The target is a transcriptional repressor from Bacillales, possibly a single domain of it: MVLAELKQKERARIIDFSDVNELVQRRLIQLGMKEDDEICVKRKLPFGGPFMFESGGQCLGIRLGEAKKIRIEKL

The starting antibody Fv, numbered sequentially along its heavy (H:) and light (L:) chains, with unprefixed residues reserved for the target: VH: QVQLQQSGAELVKPGASVKLSCKASGYNTFKDDINWVRQRPEQGLEWIGWITLLNGQSQYNEKFKGKATLTTDTSSSTAYMQLSRLTSEDSAVYFCARLDTAKDEDYWGQGTLVTVSA VL: DIVMTQSPATLSVTPGDRVSLSCRASQSVRNNLHWYQQKSHESPRLLIKYATTLVSGIPSRFSGSGSGSDFTLSINSVEPEDVGVYYCQNHINRLLTFGAGTKLELK

In silico complex, binder last:
Amino acid sequence: MVLAELKQKERARIIDFSDVNELVQRRLIQLGMKEDDEICVKRKLPFGGPFMFESGGQCLGIRLGEAKKIRIEKL
Amino acid sequence: QVQLQQSGAELVKPGASVKLSCKASGYNTFKDDINWVRQRPEQGLEWIGWITLLNGQSQYNEKFKGKATLTTDTSSSTAYMQLSRLTSEDSAVYFCARLDTAKDEDYWGQGTLVTVSA
Amino acid sequence: DIVMTQSPATLSVTPGDRVSLSCRASQSVRNNLHWYQQKSHESPRLLIKYATTLVSGIPSRFSGSGSGSDFTLSINSVEPEDVGVYYCQNHINRLLTFGAGTKLELK
């Protein structure tokens, strides 16, 4: 499944985010995101707004289009 | 496919320092975390720490803080570990590893033997 | 600090035996528990990920069970090539911990 499908307060493991644009990948890594991290959705803003999640103790926000490209495994 | 090439064996005297290297190759490695693991003679595996090749972000096993220092050279995709104030207890094989368990992509270097002898 | 305790320290077996290796974590690690095999003069190899998932290419005689703090690696019918040391490992909050290992040897 992909990150965009994860519901608020559900937990998952990041499998692969290689399909995300490389500049976005580099920014996510710089902000502390890593493959194999356990994550939790904090907030999904309505109407395609920012997708907020916690990874590595940091709260990250990305566009819905990028969240559709991050593969996860629900825990 | 990722390959990890480690530097050669070291024979050093007590009190010295040594710097080990681990070069990653094979594809885009910018997001790799390189883990370092010690294995003393006839002993188990001990995790030392990891470092991210992209930006040098790292985390250490508390036991090895002050003993090990991790650095990177991003342009050459190389991770380094410096071991300080060596004693005979530091004689071991030191592995580097890229551990992507979720994708079954665990890659280990061949190990570097460090021998600390008077 | 998470401590991984493996038992027994050494297990002597005859080919064809069914064996079980134990790993206990000092606190819950949920399913964040992995099993590695290290043969003499080799780097470790991942066998089982997330407590129960067999890694691609690993023989089906290997299996993992457990969750939380008590885990087992089982070998249905030991083969001579299974001689080596088996480590359990977890990584929580990006900290990695290995158990001390169980040595599997032939009688």

All structures and binding effects here are computed predictions, not measurements.

## Round 1

Q: H:Asn55 grazes Ile29 and Gln30, while L:Asn32 has no steady contact. What follows from H:Asn55 to Gly with L:Asn32 to Asp?

A: The variant ranks worse, and the starting design remains the baseline. No reliable pose emerges, so contacts cannot explain the loss.

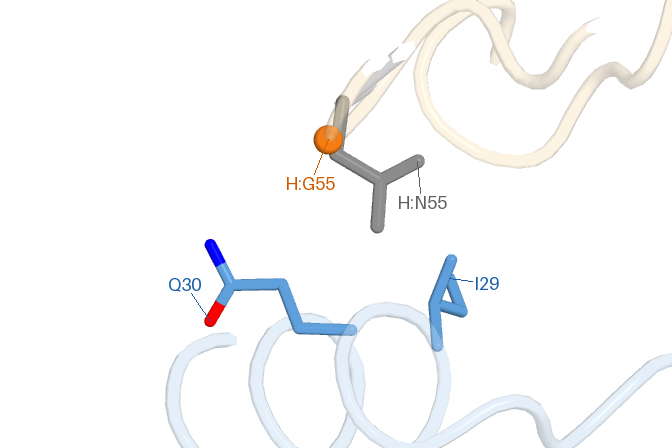
H:Asn55 to Gly near Ile29 and Gln30, with the old side chain gray, the new orange and target residues blue. Each close-up shows one of several predicted models, with close polar atoms joined by dashes; some don't hold up in repeat predictions, and the text doesn't count them.

## Round 2

Q: H:Thr52 hydrogen-bonds to Lys34; H:Thr101 and H:Asp104 lack steady contacts. How do H:Thr52 to Gln, H:Thr101 to Ser and H:Asp104 to Gly fare?

A: The design is predicted to bind better and becomes the baseline. H:Gln52 rests against Ile29, while H:Asn55 and the H:Ala102 backbone gain hydrogen bonds to the Ile29 backbone and Asp36, respectively. A closer loop fit may be responsible.

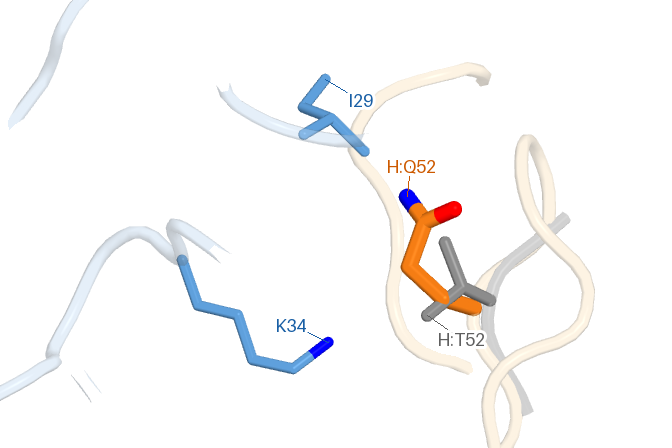
H:Thr52 to Gln, with Ile29 and Lys34.

## Round 3

Q: H:Gln52 leans on Ile29, and L:His91 hydrogen-bonds to Asp36. What about H:Gln52 to Ile with L:His91 to Lys?

A: The pair is predicted to be harmless, but the baseline stays. L:Lys91 forms a salt bridge with Asp36, perhaps offset by repulsion from Lys34 and the loss of H:Asn55's hydrogen bond.

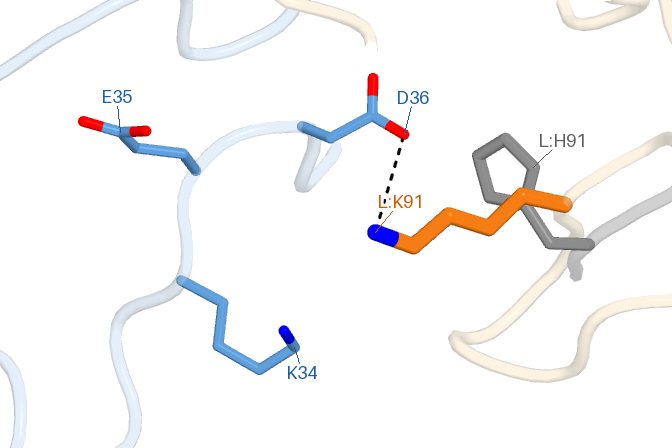
L:His91 to Lys, with Lys34, Glu35 and Asp36.

## Round 4

Q: H:Asp32 has no steady partner, H:Asp100 sits near like-charged Glu35, and H:Ala102 touches Ile15 and Asp36. What comes of H:Asp32 to Phe, H:Asp100 to Tyr and H:Ala102 to Pro?

A: This better predicted binder becomes the baseline. H:Pro102 extends the packing to Arg13, H:Tyr100 brushes Asp36, and H:Phe32 finds no partner. Removing negative charge near an acidic patch plausibly helps.

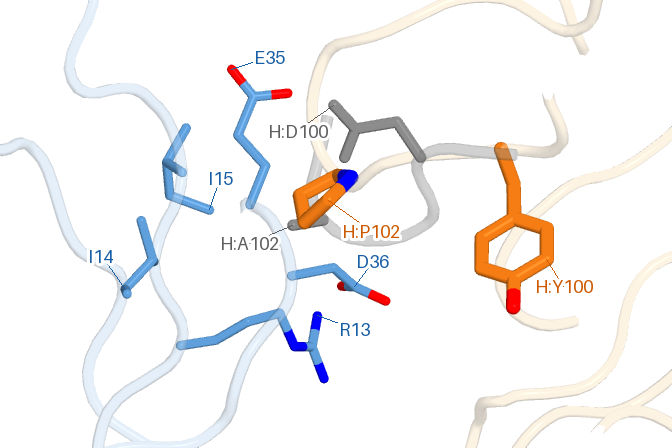
H:Ala102 to Pro and H:Asp100 to Tyr, with Arg13, Ile14, Ile15, Glu35 and Asp36.

## Round 5

Q: H:Phe30 lies against the helix residues Glu22, Gln25, Arg26 and Ile29; H:Gln52 skims Ile29 and Lys34. How do H:Phe30 to Tyr and H:Gln52 to Leu compare?

A: They rank far worse and are dropped. H:Leu52 touches Ile29, but H:Tyr30 trades broad packing for a hydrogen bond to Gln25, probably a poor exchange.

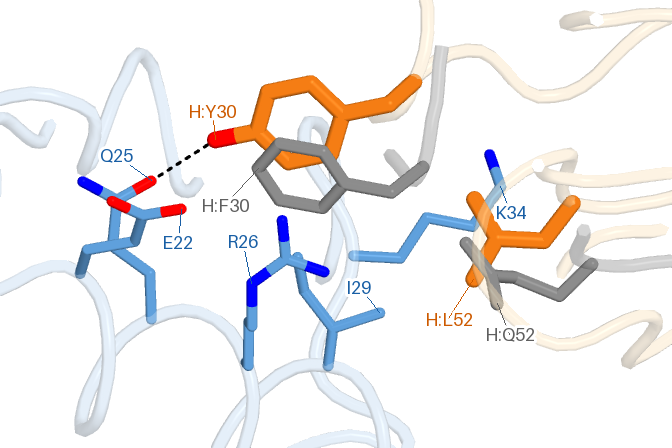
H:Phe30 to Tyr and H:Gln52 to Leu, with Glu22, Gln25, Arg26, Ile29 and Lys34.

## Round 6

Q: H:Phe32 lacks steady contacts, H:Tyr100 brushes Asp36, and H:Pro102 covers Arg13, Ile15 and Asp36. What do H:Phe32 to Leu, H:Tyr100 to Arg and H:Pro102 to Ala do?

A: Predicted binding is about unchanged, so the baseline stands. A salt bridge from H:Arg100 to Asp36 may balance H:Ala102's reduced packing and H:Lys31's lost bonds to Asp16 and Ser18.

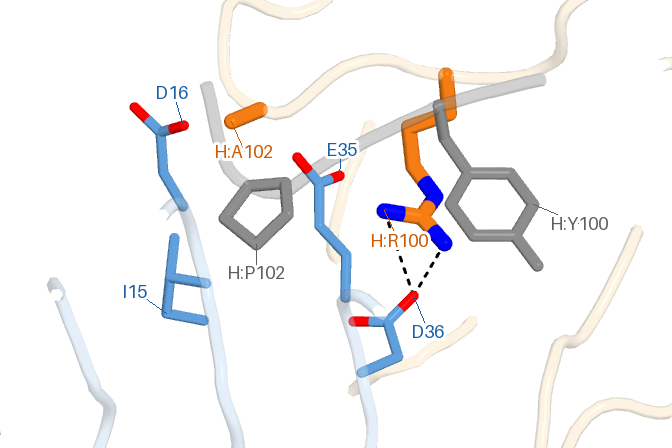
H:Pro102 to Ala and H:Tyr100 to Arg, with Ile15, Asp16, Glu35 and Asp36, the old binder overlaid on the new pose.

## Round 7

Q: H:Phe30 covers the helix, H:Leu54 meets Arg26, Ile29 and Gln30, and H:Tyr100 grazes Asp36. What happens with H:Phe30 to His, H:Leu54 to Ile and H:Tyr100 to Ile?

A: The result is a far poorer predicted binder and is discarded. Its pose is uncertain, so disrupted helix packing is only a guess.

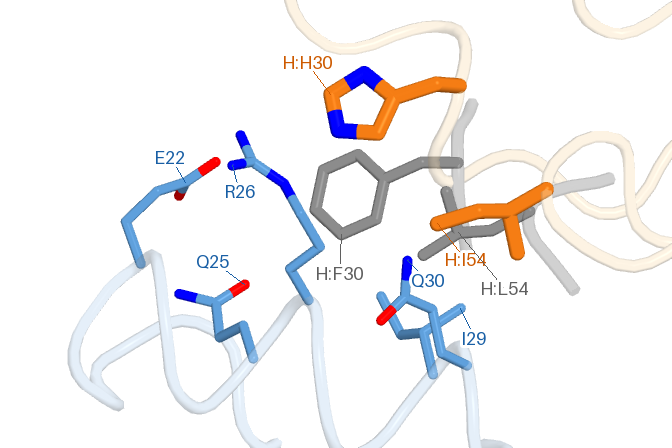
H:Phe30 to His and H:Leu54 to Ile, with Glu22, Gln25, Arg26, Ile29 and Gln30.

## Round 8

Q: H:Arg98 and L:Arg94 form salt bridges with Glu35 and Asp37, respectively; L:Arg94 also contacts Lys34 and the Gly32 backbone. How do H:Arg98 to Phe and L:Arg94 to Tyr perform?

A: The variant is predicted to bind far worse, leaving the baseline intact. The pose shifts, H:Phe98 has no steady contact, and L:Tyr94 touches Lys34 and hydrogen-bonds to Asp37. The lost charge pairing is a likely cause.

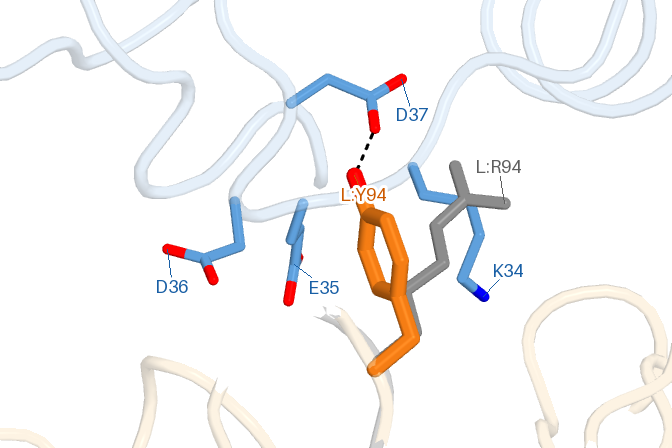
L:Arg94 to Tyr, with Lys34, Glu35, Asp36 and Asp37, the old binder overlaid on the new pose.

## Round 9

Q: H:Phe30 lies on the helix, H:Lys31 pairs with Asp16 and Glu35, and H:Pro102 covers Arg13, Ile15 and Asp36. What about H:Phe30 to Pro, H:Lys31 to Asp and H:Pro102 to Leu?

A: The set is predicted to be harmful and is not kept. H:Pro30 misses Glu22, H:Leu102 moves onto Glu35, and H:Asp31 brings a like charge near Glu35. Repulsion and thinner packing may both contribute.

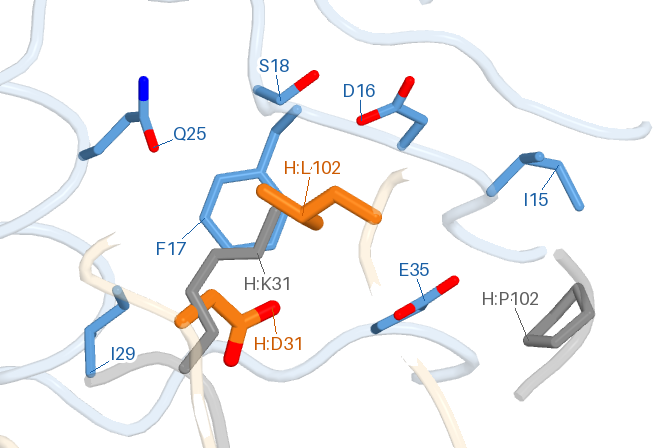
H:Lys31 to Asp and H:Pro102 to Leu, with Ile15, Asp16, Phe17, Ser18, Gln25, Ile29 and Glu35.

## Round 10

Q: Besides its salt bridges, H:Lys31 contacts Phe17, Ser18 and Ile29, while H:Pro102 rests on Arg13, Ile15 and Asp36. What follows from H:Lys31 to Arg with H:Pro102 to Asn?

A: The pair ranks better and is carried forward. H:Arg31 gives up the salt bridges but hydrogen-bonds to Gln25. H:Asn102 hydrogen-bonds to Glu35 and the Ile15 backbone, suggesting that an amide suits this polar spot.

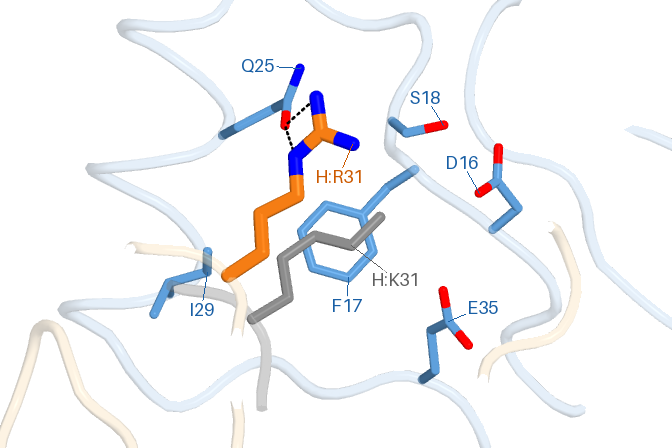
H:Lys31 to Arg, with Asp16, Phe17, Ser18, Gln25, Ile29 and Glu35.

## Round 11

Q: H:Leu54 meets Arg26, Ile29 and Gln30, H:Ser101 skims Glu35, and H:Asn102 bonds to Ile15 and Glu35. How do H:Leu54 to Ile, H:Ser101 to Thr and H:Asn102 to Trp fare?

A: They rank worse, and the baseline holds. H:Thr101 presses on Glu35, but H:Ile54 loses Arg26, and H:Trp102 lies against Ile15 and Asp16 without hydrogen bonds. Bulk seems a poor substitute for those bonds.

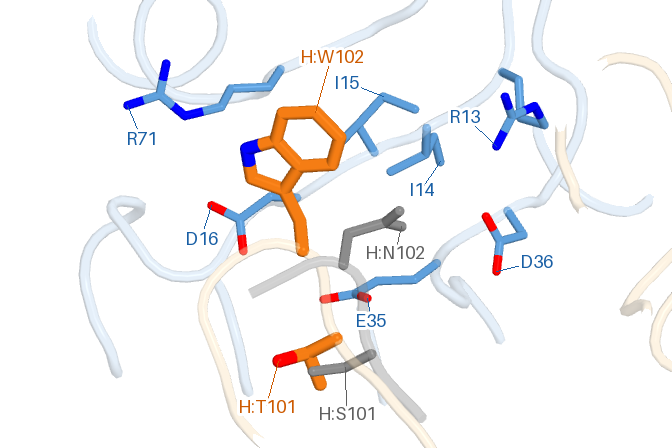
H:Asn102 to Trp and H:Ser101 to Thr, with Arg13, Ile14, Ile15, Asp16, Glu35, Asp36 and Arg71.

## Round 12

Q: H:Arg31 contacts Gln25 and Ile29, while L:Asn32 only grazes Arg13 and Asp36. What comes of H:Arg31 to Lys with L:Asn32 to Trp?

A: Predicted to be helpful, both replacements enter the baseline. H:Lys31 keeps the same contacts, L:Trp32 lies against Arg13, and H:Asn102 gains hydrogen bonds to Arg13 and Asp36. Aromatic rings pair well with arginine, which may explain the gain.

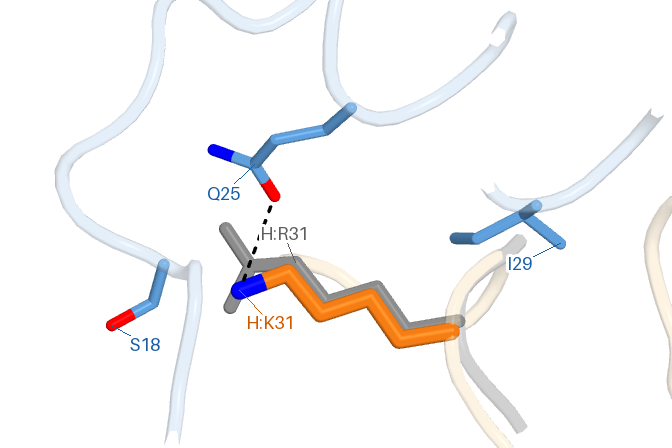
H:Arg31 to Lys, with Ser18, Gln25 and Ile29.

## Round 13

Q: H:Tyr100 brushes Asp36, and L:Arg94 rests on Lys34 while pairing with Asp37. What do H:Tyr100 to Arg and L:Arg94 to Gly do?

A: The design ranks far worse and is set aside. H:Arg100 pairs with Glu35, but L:Gly94 loses contact, and H:Ser101 and H:Asn102 lose hydrogen bonds. Since H:Arg100 was tolerated in round 6's combination, suspicion falls on losing L:Arg94.

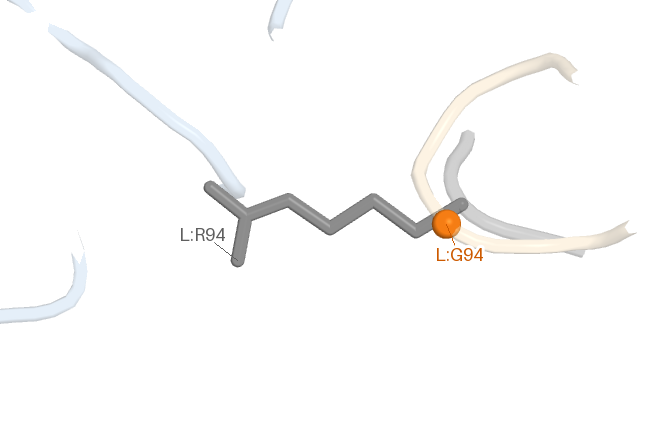
L:Arg94 to Gly, the old binder overlaid on the new pose, with no target residue near enough to draw.

## Round 14

Q: H:Phe30 covers the helix, and L:His91 sits against Asp36. How do H:Phe30 to Trp and L:His91 to Arg compare?

A: The variant is predicted to bind worse and is not adopted. H:Trp30 keeps the helix contacts and L:Arg91 forms a salt bridge with Asp36, yet H:Ser101 and H:Asn102 lose hydrogen bonds. The larger side chains may unsettle that loop.

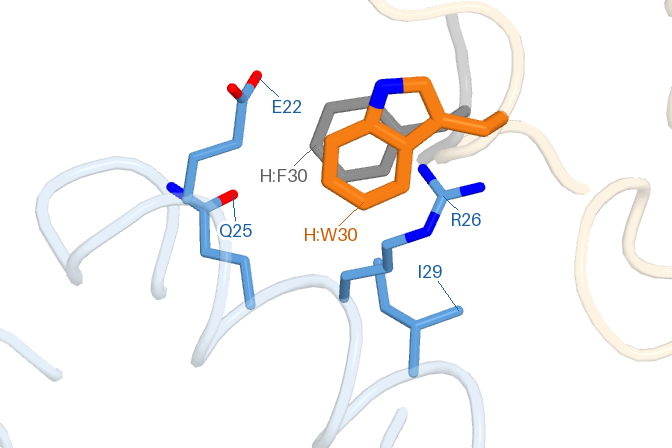
H:Phe30 to Trp, with Glu22, Gln25, Arg26 and Ile29.

## Round 15

Q: H:Phe30 and H:Leu54 lie against the helix, and H:Asp33 pairs with Lys34. What happens with H:Phe30 to Ser, H:Asp33 to Arg and H:Leu54 to Trp?

A: A far poorer predicted binder results, so the baseline stays. There is no dependable pose, though lost packing and repulsion from Lys34 are plausible causes.

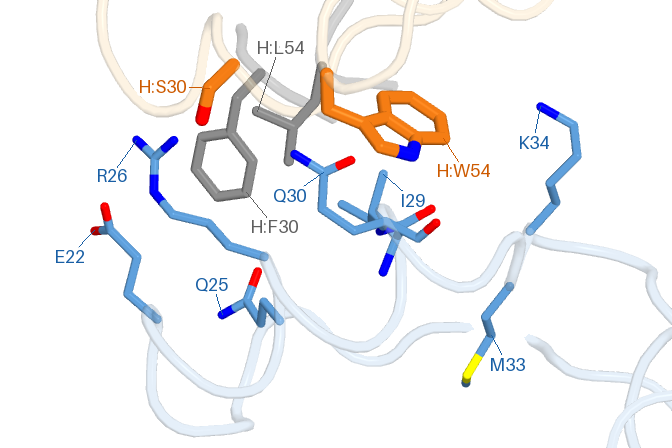
H:Leu54 to Trp and H:Phe30 to Ser, with Glu22, Gln25, Arg26, Ile29, Gln30, Met33 and Lys34, the variant overlaid on the earlier pose.

## Round 16

Q: H:Asn55 hydrogen-bonds to the Ile29 backbone, H:Ser101 to Glu35, and L:Arg94 pairs with Asp37. What about H:Asn55 to Ile, H:Ser101 to Asp and L:Arg94 to Tyr?

A: The set ranks far worse and is dropped. H:Ile55 loses the backbone bond, H:Asp101 faces like-charged Glu35, and L:Tyr94 offers Asp37 hydrogen bonds instead of a salt bridge. Each could contribute.

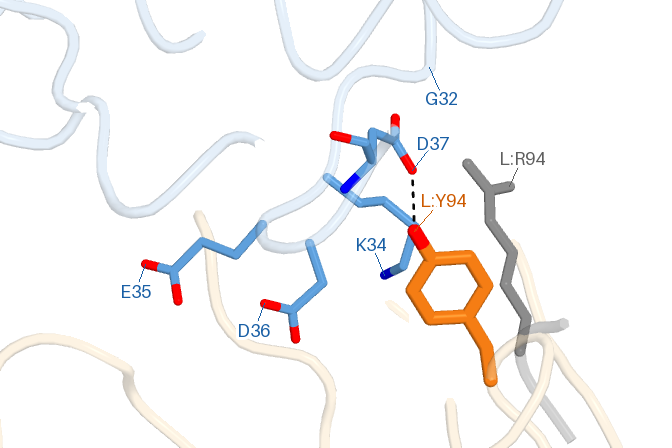
L:Arg94 to Tyr, with Gly32, Lys34, Glu35, Asp36 and Asp37.

## What the target wants

The best design, from round 12, ranks far better than the start and has a confidently predicted interface: VH: QVQLQQSGAELVKPGASVKLSCKASGYNTFKFDINWVRQRPEQGLEWIGWIQLLNGQSQYNEKFKGKATLTTDTSSSTAYMQLSRLTSEDSAVYFCARLYSNKGEDYWGQGTLVTVSA VL: DIVMTQSPATLSVTPGDRVSLSCRASQSVRNWLHWYQQKSHESPRLLIKYATTLVSGIPSRFSGSGSGSDFTLSINSVEPEDVGVYYCQNHINRLLTFGAGTKLELK

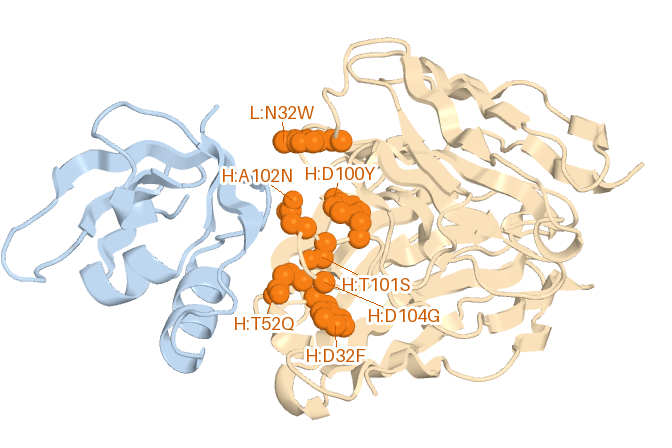
The final complex, target pale blue and binder pale orange, with side chains changed from the start as orange spheres.

Because replacements always came in groups, individual preferences are inferred. Along the helix from Glu22 to Gln30, the predictions favor hydrophobic packing by H:Phe30 and H:Leu54, supported by H:Lys31, H:Gln52 and H:Asn55. Every variant replacing H:Phe30 or H:Leu54 ranks worse.

Around Ile15, Glu35 and Asp36, they favor compact hydrogen-bonding side chains, H:Ser101 and H:Asn102, with L:Tyr50 and L:His91 also meeting Asp36. Aromatic L:Trp32 suits Arg13, and H:Trp50 lies against Lys34. Opposite charges pair H:Asp33 with Lys34 and L:Arg94 with Asp37.

The predictions argue against acids near Glu35, bulky hydrophobes at H:102, losing L:Arg94, and adding salt bridges at the expense of existing hydrogen bonds.